A binder at this site has to cover scattered nonpolar side chains, many of them on loops, while offering hydrogen-bond partners to the exposed backbone between them. The target is the C-type lectin domain of mouse C-type lectin domain family 3 member A. All structures and outcomes described here are computed predictions, not experimental findings.

Target sequence: VHKKCYLASEGLKHYHEANEDCISKGGTLVVPRNSDEINALRDYGKRSLPGVNDFWLGINDMVTEGKFLDVHGFAVSFLNWDRAQPSGGKRENCVLFSQSAQGKWSDEACRSSKRYICE

Starting minibinder, 63 residues: GPPLIDFKSPAELRAAFAKPRNLQELQALKERLSPATRRKFEPVIREVMLEANRKLYKEYFAQ

Folding the sequences together gives this model.
Amino acid sequence: VHKKCYLASEGLKHYHEANEDCISKGGTLVVPRNSDEINALRDYGKRSLPGVNDFWLGINDMVTEGKFLDVHGFAVSFLNWDRAQPSGGKRENCVLFSQSAQGKWSDEACRSSKRYICE
Amino acid sequence: GPPLIDFKSPAELRAAFAKPRNLQELQALKERLSPATRRKFEPVIREVMLEANRKLYKEYFAQ
């Protein structure tokens, strides 16, 4: 069964700390793998994180700029970049889900404090 | 590229994936996993990759 269980954060954390929090709870930062999961996250995020526009995805390009990996270090085949994204280069190696961009992605500095969702 | 490796057990995988000293070495080791190993030990591989990434990222962010 492909249905995922989500758990929204109660606070803000840097990317690494957010993933560690999810791991402590038996999961990892969410990684949407297709459009259906994007839509599920949009809906869940609106209900569980009302008024929150951005949250961490478990995706980064810290190893090689431009090559995006999930939290297990595997290349992400489904990419959902917003227009003109990614834009931040070597300084923005982590990925945000944006509600205002209908679930499209943008890059962000990994040390920024953001809400997150575990899966 | 480097020859692929057929790992024979979860213990062998855990030992090997503890050795990379940086994220580039970890990725290089991952790319050496044979297709048979990837199929046979998929859950173990995901576990060891997560643990190795966590360790190496922790060091990266501690700077």

The binder's second helix lies against target Val63, Leu69, Gly73 and Phe74. Its third runs from the target's Val71–Phe74 loop past Ile23 and Glu20 to Met62 and Arg111. Each step makes one replacement in the baseline, the best design so far.

The first step, K40R, alters a third-helix lysine that has no lasting contact with the target. The change seems to do nothing for predicted binding. Arginine keeps the charge and also stays clear of the target. Binder Lys58 settles against target His16, but the baseline stands.

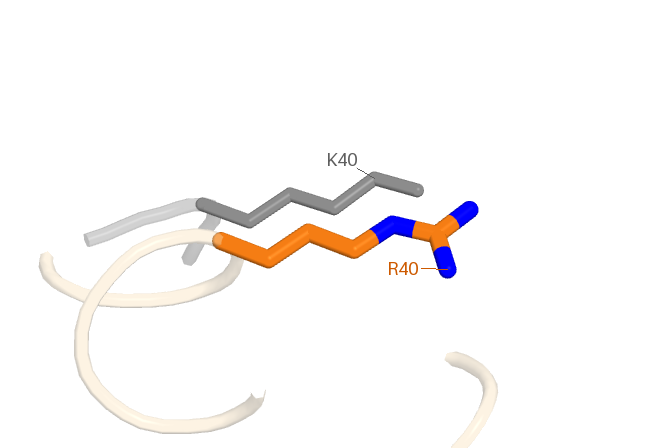
K40R, with the old side chain gray and the new one orange; target residues, blue in close-ups, are too distant to appear. Dashes in these pictures mark polar contacts in a single prediction; the text follows the consensus of the predictions, so the two can differ.

Y60R replaces a tyrosine that rests on target Met62 near the end of the third helix. With it in place, the binder is predicted to match the baseline, so Tyr60 stays. Arginine still lies against Met62 and adds a hydrogen bond to its backbone, while binder Tyr57 reaches target Tyr15 and His16, and binder Lys58 also meets His16. The new bond may only repay the cost of displacing water.

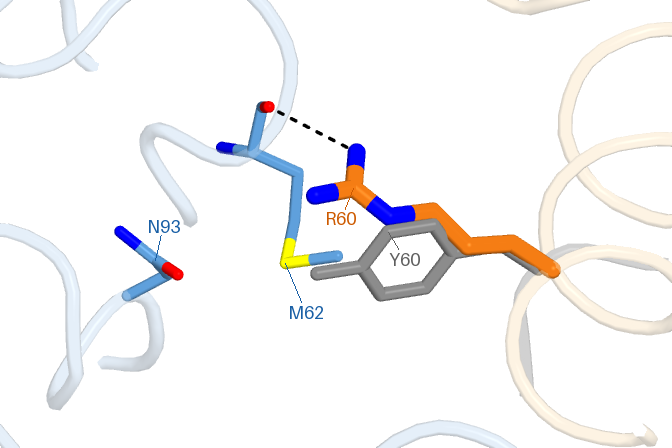
Y60R beside target Met62 and Asn93.

K58R changes a third-helix lysine that grazes target His16. Carrying it, the binder is essentially unchanged in modelled binding. Arginine makes the same marginal contact, apparently too slight for the choice to matter, and Lys58 is retained.

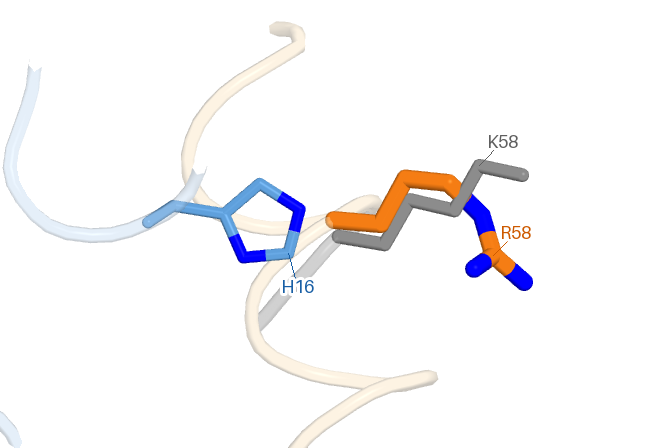
K58R with target His16.

M49N puts a short amide in place of a third-helix methionine that lies across target His72, Gly73 and Phe74. With it applied, binding is expected to be greatly reduced. No reliable bound arrangement emerges, so the new contacts are unknown. Asparagine is probably too short and polar to cover this loop.

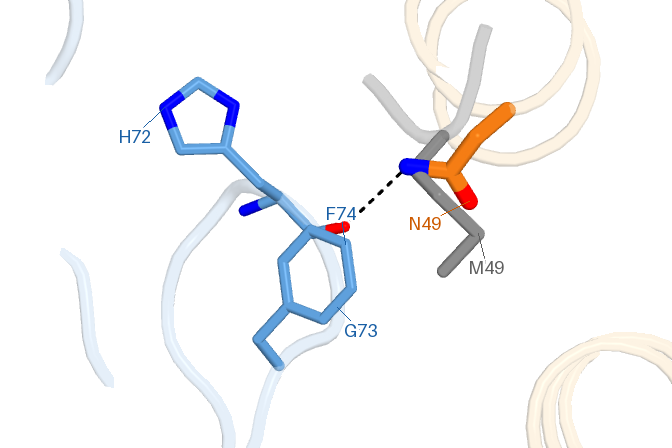
M49N at target His72, Gly73 and Phe74.

L23Y enlarges a second-helix leucine that touches target Val63. The change seems to hurt predicted binding. Tyrosine still reaches Val63, but binder Gln24 loses its hydrogen bond to that residue's backbone, and binder Gln27 comes away from target Val63 and Leu69. The larger ring may hold the helix off the surface.

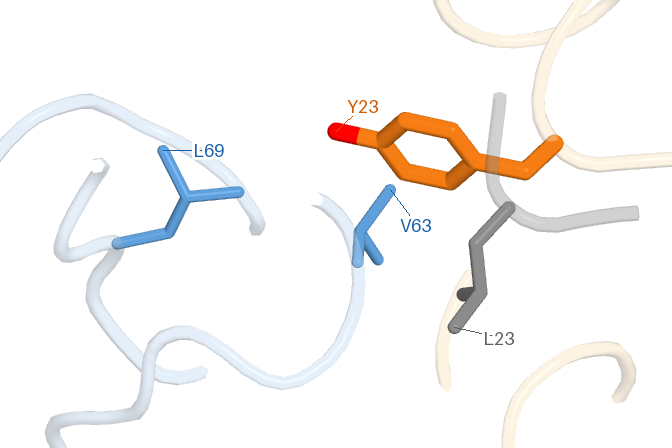
L23Y near target Val63 and Leu69.

M49F offers an aromatic ring where the binder's methionine covers target His72, Gly73 and Phe74. With it in place, the binder is predicted to fall far below the baseline. Phenylalanine touches the same residues, but the neighbors shift. Binder Lys30 loses its bond to the Gly73 backbone, binder Arg46 leaves His72, and binder Asn53 switches its backbone partner from target His72 to Val71. A rigid ring seemingly cannot fit the loop as flexible methionine does.

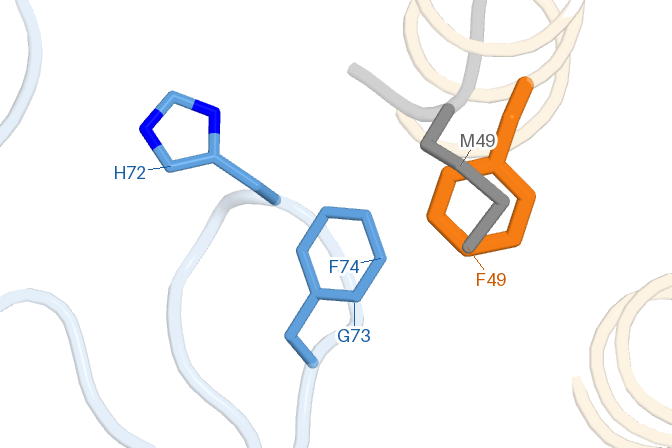
M49F with target His72, Gly73 and Phe74.

R46V removes a third-helix arginine that leans on target His72 and sits near the like-charged target Arg33. Carrying it, the binder is about level with the baseline in computed binding, and Arg46 stays. Valine keeps the His72 contact without the charge, while binder Lys30 loses its bond to target Gly73. These effects may cancel, or both may be small.

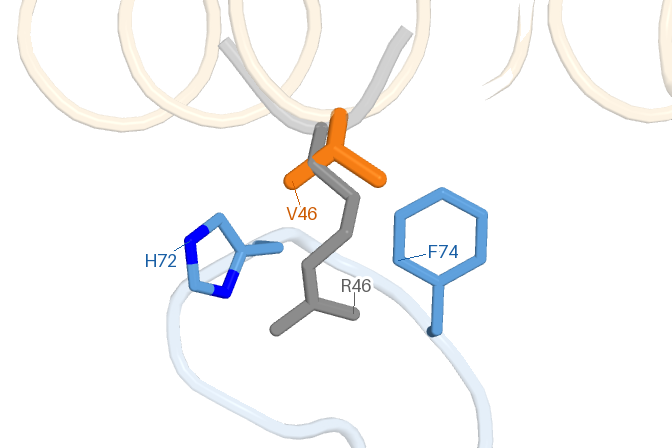
R46V beside target His72 and Phe74.

Q27Y replaces a second-helix glutamine that contacts target Val63 and Leu69 and hydrogen-bonds to the Gly73 backbone. With it applied, predicted binding is reduced. Tyrosine touches the same residues without making the bond. Binder Gln24 and Lys30 also lose their bonds to the target backbone, and binder Met49 loses touch with Gly73. A new contact between binder Tyr57 and target Val63 apparently cannot offset this disruption.

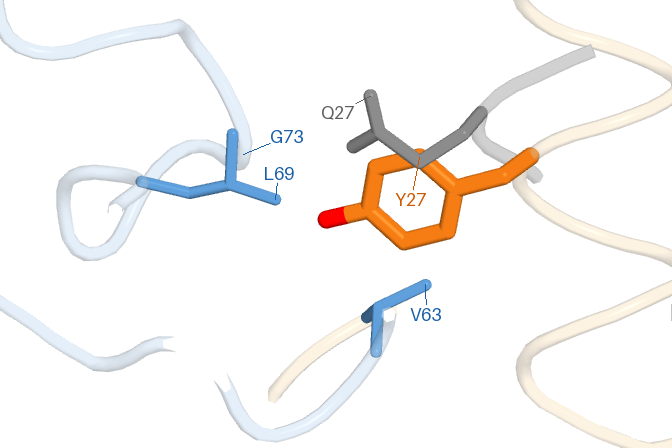
Q27Y among target Val63, Leu69 and Gly73.

M49W puts the largest side chain where the binder's methionine meets target His72, Gly73 and Phe74. The change seems to hurt predicted binding badly, and the binder cannot be placed with confidence. The indole is probably too bulky. Taken with asparagine and phenylalanine, it suggests that this position needs both nonpolar character and a slender shape.

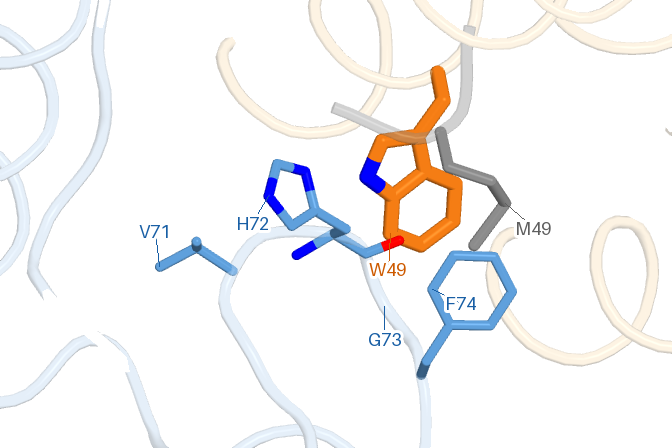
M49W at target Val71, His72, Gly73 and Phe74.

K30M takes the amine from a second-helix lysine that bonds to the backbone of target Gly73 and lies along Phe74. With it in place, the modelled binder underperforms the baseline. Methionine keeps the Phe74 contact but cannot donate the bond. Binder Gln24 and Gln27 lose their bonds to the target backbone too, and binder Met49 parts from Phe74. Since R46V loses the lysine's bond at no evident cost, this wider loosening may be what matters.

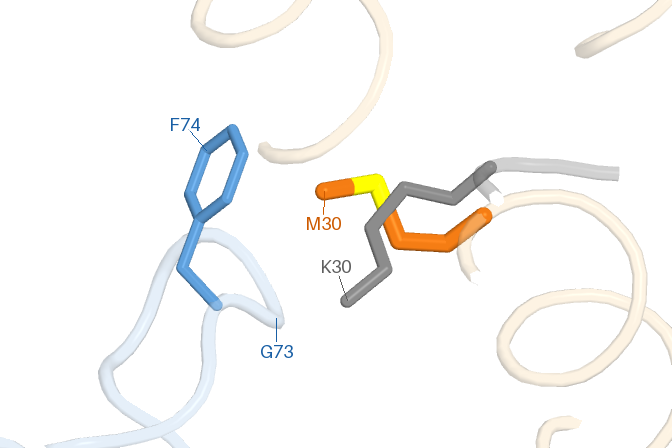
K30M with target Gly73 and Phe74.

K8A trims a lysine in an early binder loop that makes no persistent target contact. Carrying it, the binder is unchanged in expected binding. Alanine likewise stays out of the interface, which probably explains the indifference, and the replacement is not kept.

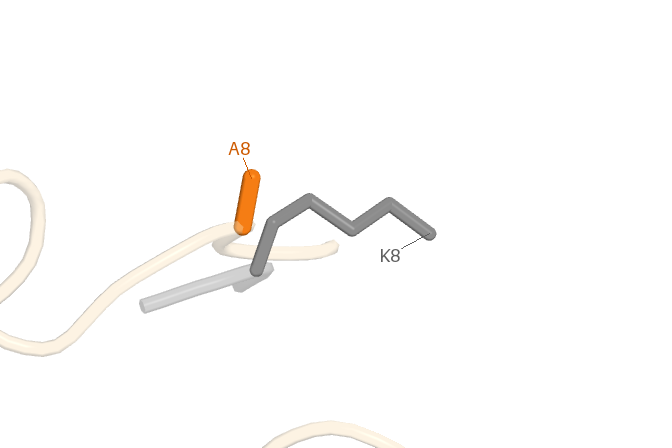
K8A, with no target residue near enough to draw.

I45K introduces a charge at a third-helix isoleucine that only brushes target Phe74. With it applied, computed binding drops sharply, and no dependable complex is found. So faint a contact does not explain the loss. Isoleucine may support the binder's own helix packing, or lysine may be costly to bury beside the target's aromatic ring.

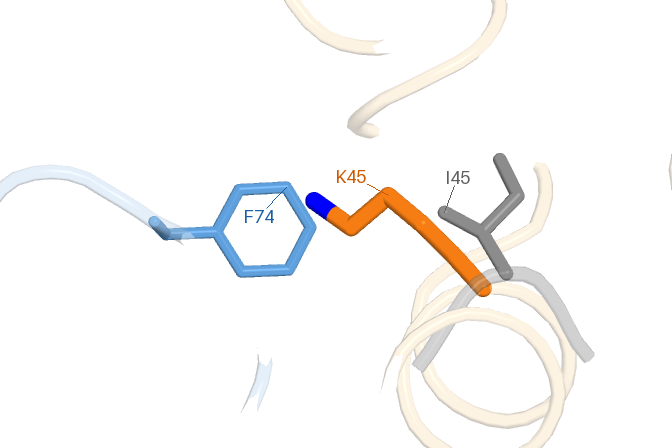
I45K next to target Phe74.

Y57V shrinks a third-helix tyrosine that hydrogen-bonds to target Asn60 and rests against Met62. The change seems to help predicted binding, and this variant becomes the baseline. Valine gives up the bond, keeps Met62 and adds a contact with target His16. A compact nonpolar group may seat the helix more easily, with no hydroxyl to strip of water.

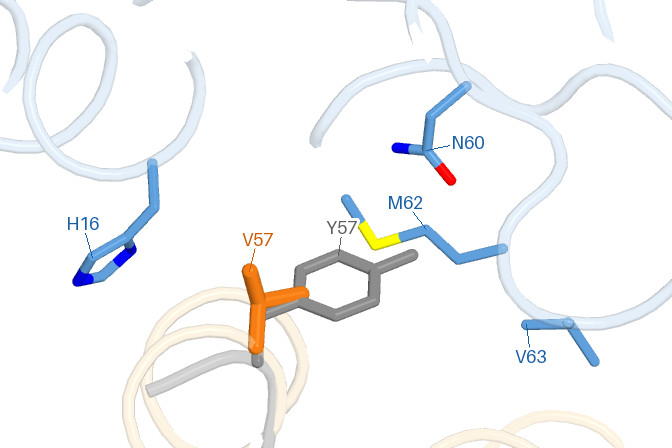
Y57V among target His16, Asn60, Met62 and Val63.

R54P, made with Val57 present, replaces a third-helix arginine that forms a salt bridge with target Glu20 and lies against Ile23. With it in place, the binder is predicted to do far worse than the baseline, and its position on the target is uncertain. Proline cannot form the salt bridge and tends to break helices. Either could be responsible, and this step does not separate them.

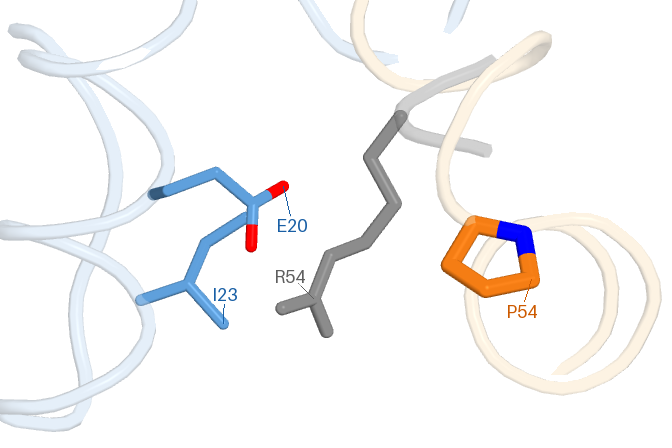
R54P laid onto the earlier design's pose, with target Glu20 and Ile23.

F61L changes the phenylalanine at the end of the third helix, which contacts target His16, Met62, Cys110 and Arg111. Carrying it, the binder is improved in predicted binding, and Leu61 joins Val57 in the baseline. Leucine's side chain meets only Met62 and Cys110. The main-chain hydrogen bond to Arg111 and binder Tyr60's contact with Met62, both seen in the starting design, return. The smaller residue probably lets the helix end settle better.

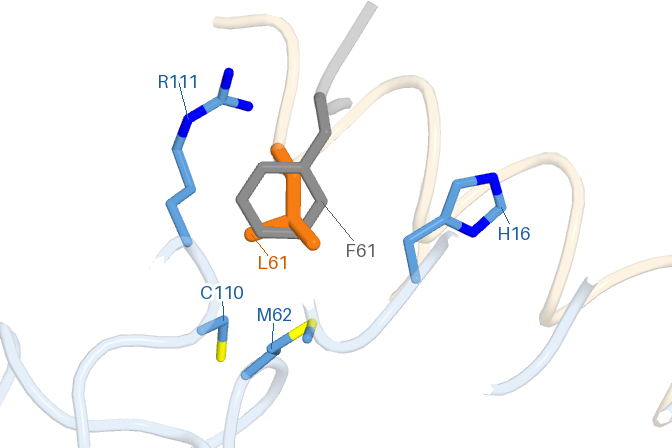
F61L with target His16, Met62, Cys110 and Arg111.

Q24V replaces a second-helix glutamine that, in this baseline, touches target Val63 without bonding to its backbone. With it applied, binding is expected to be maintained. Valine only skims Val63, suggesting that this contact contributes little, and Gln24 stays.

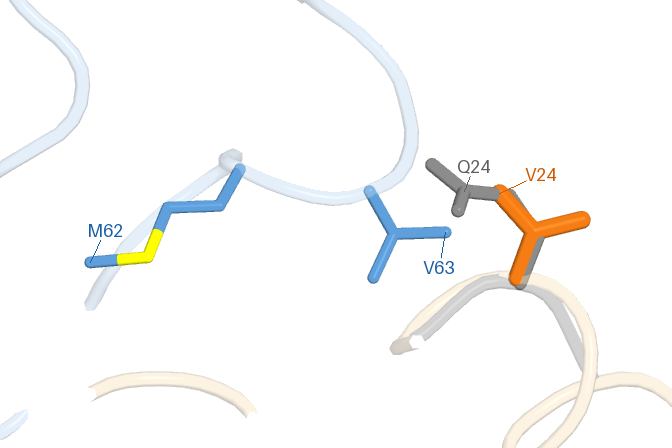
Q24V near target Met62 and Val63.

The best design is Y57V/F61L. It is predicted to bind far better than the starting design, and its interface is modelled with confidence.

Final sequence: GPPLIDFKSPAELRAAFAKPRNLQELQALKERLSPATRRKFEPVIREVMLEANRKLVKEYLAQ

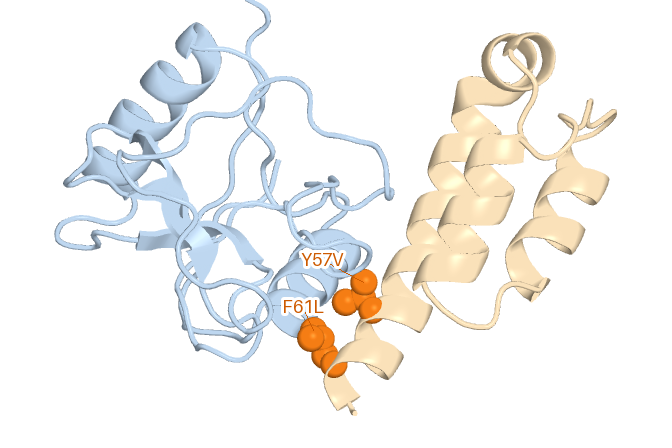
The final complex, with the target pale blue, the binder pale orange and the Y57V/F61L side chains as orange spheres.

The predictions favor a binder that fits closely around the target's Val71–Phe74 loop. That means a slender, flexible methionine at binder position 49, with Gln27, Lys30 and Asn53 nearby to hydrogen-bond to the target backbone. Binder Leu23 covers target Met62 and Val63, binder Leu50 fills the space among target Ile23, Thr28, Val71 and His72, and binder Arg54 pairs with target Glu20. The case for Leu50 and Asn53 rests on contacts alone, since neither is varied. Around target Met62, the preference is for compact aliphatic residues at binder positions 57 and 61 over the original aromatics.

The same predictions argue against tyrosine at binder positions 23 and 27, an aromatic or short polar residue at 49, loss of the donor at 30, lysine at 45 and proline at 54. Binder positions 8, 24, 40, 46, 58 and 60 each tolerate the one replacement tried, without predicted gain.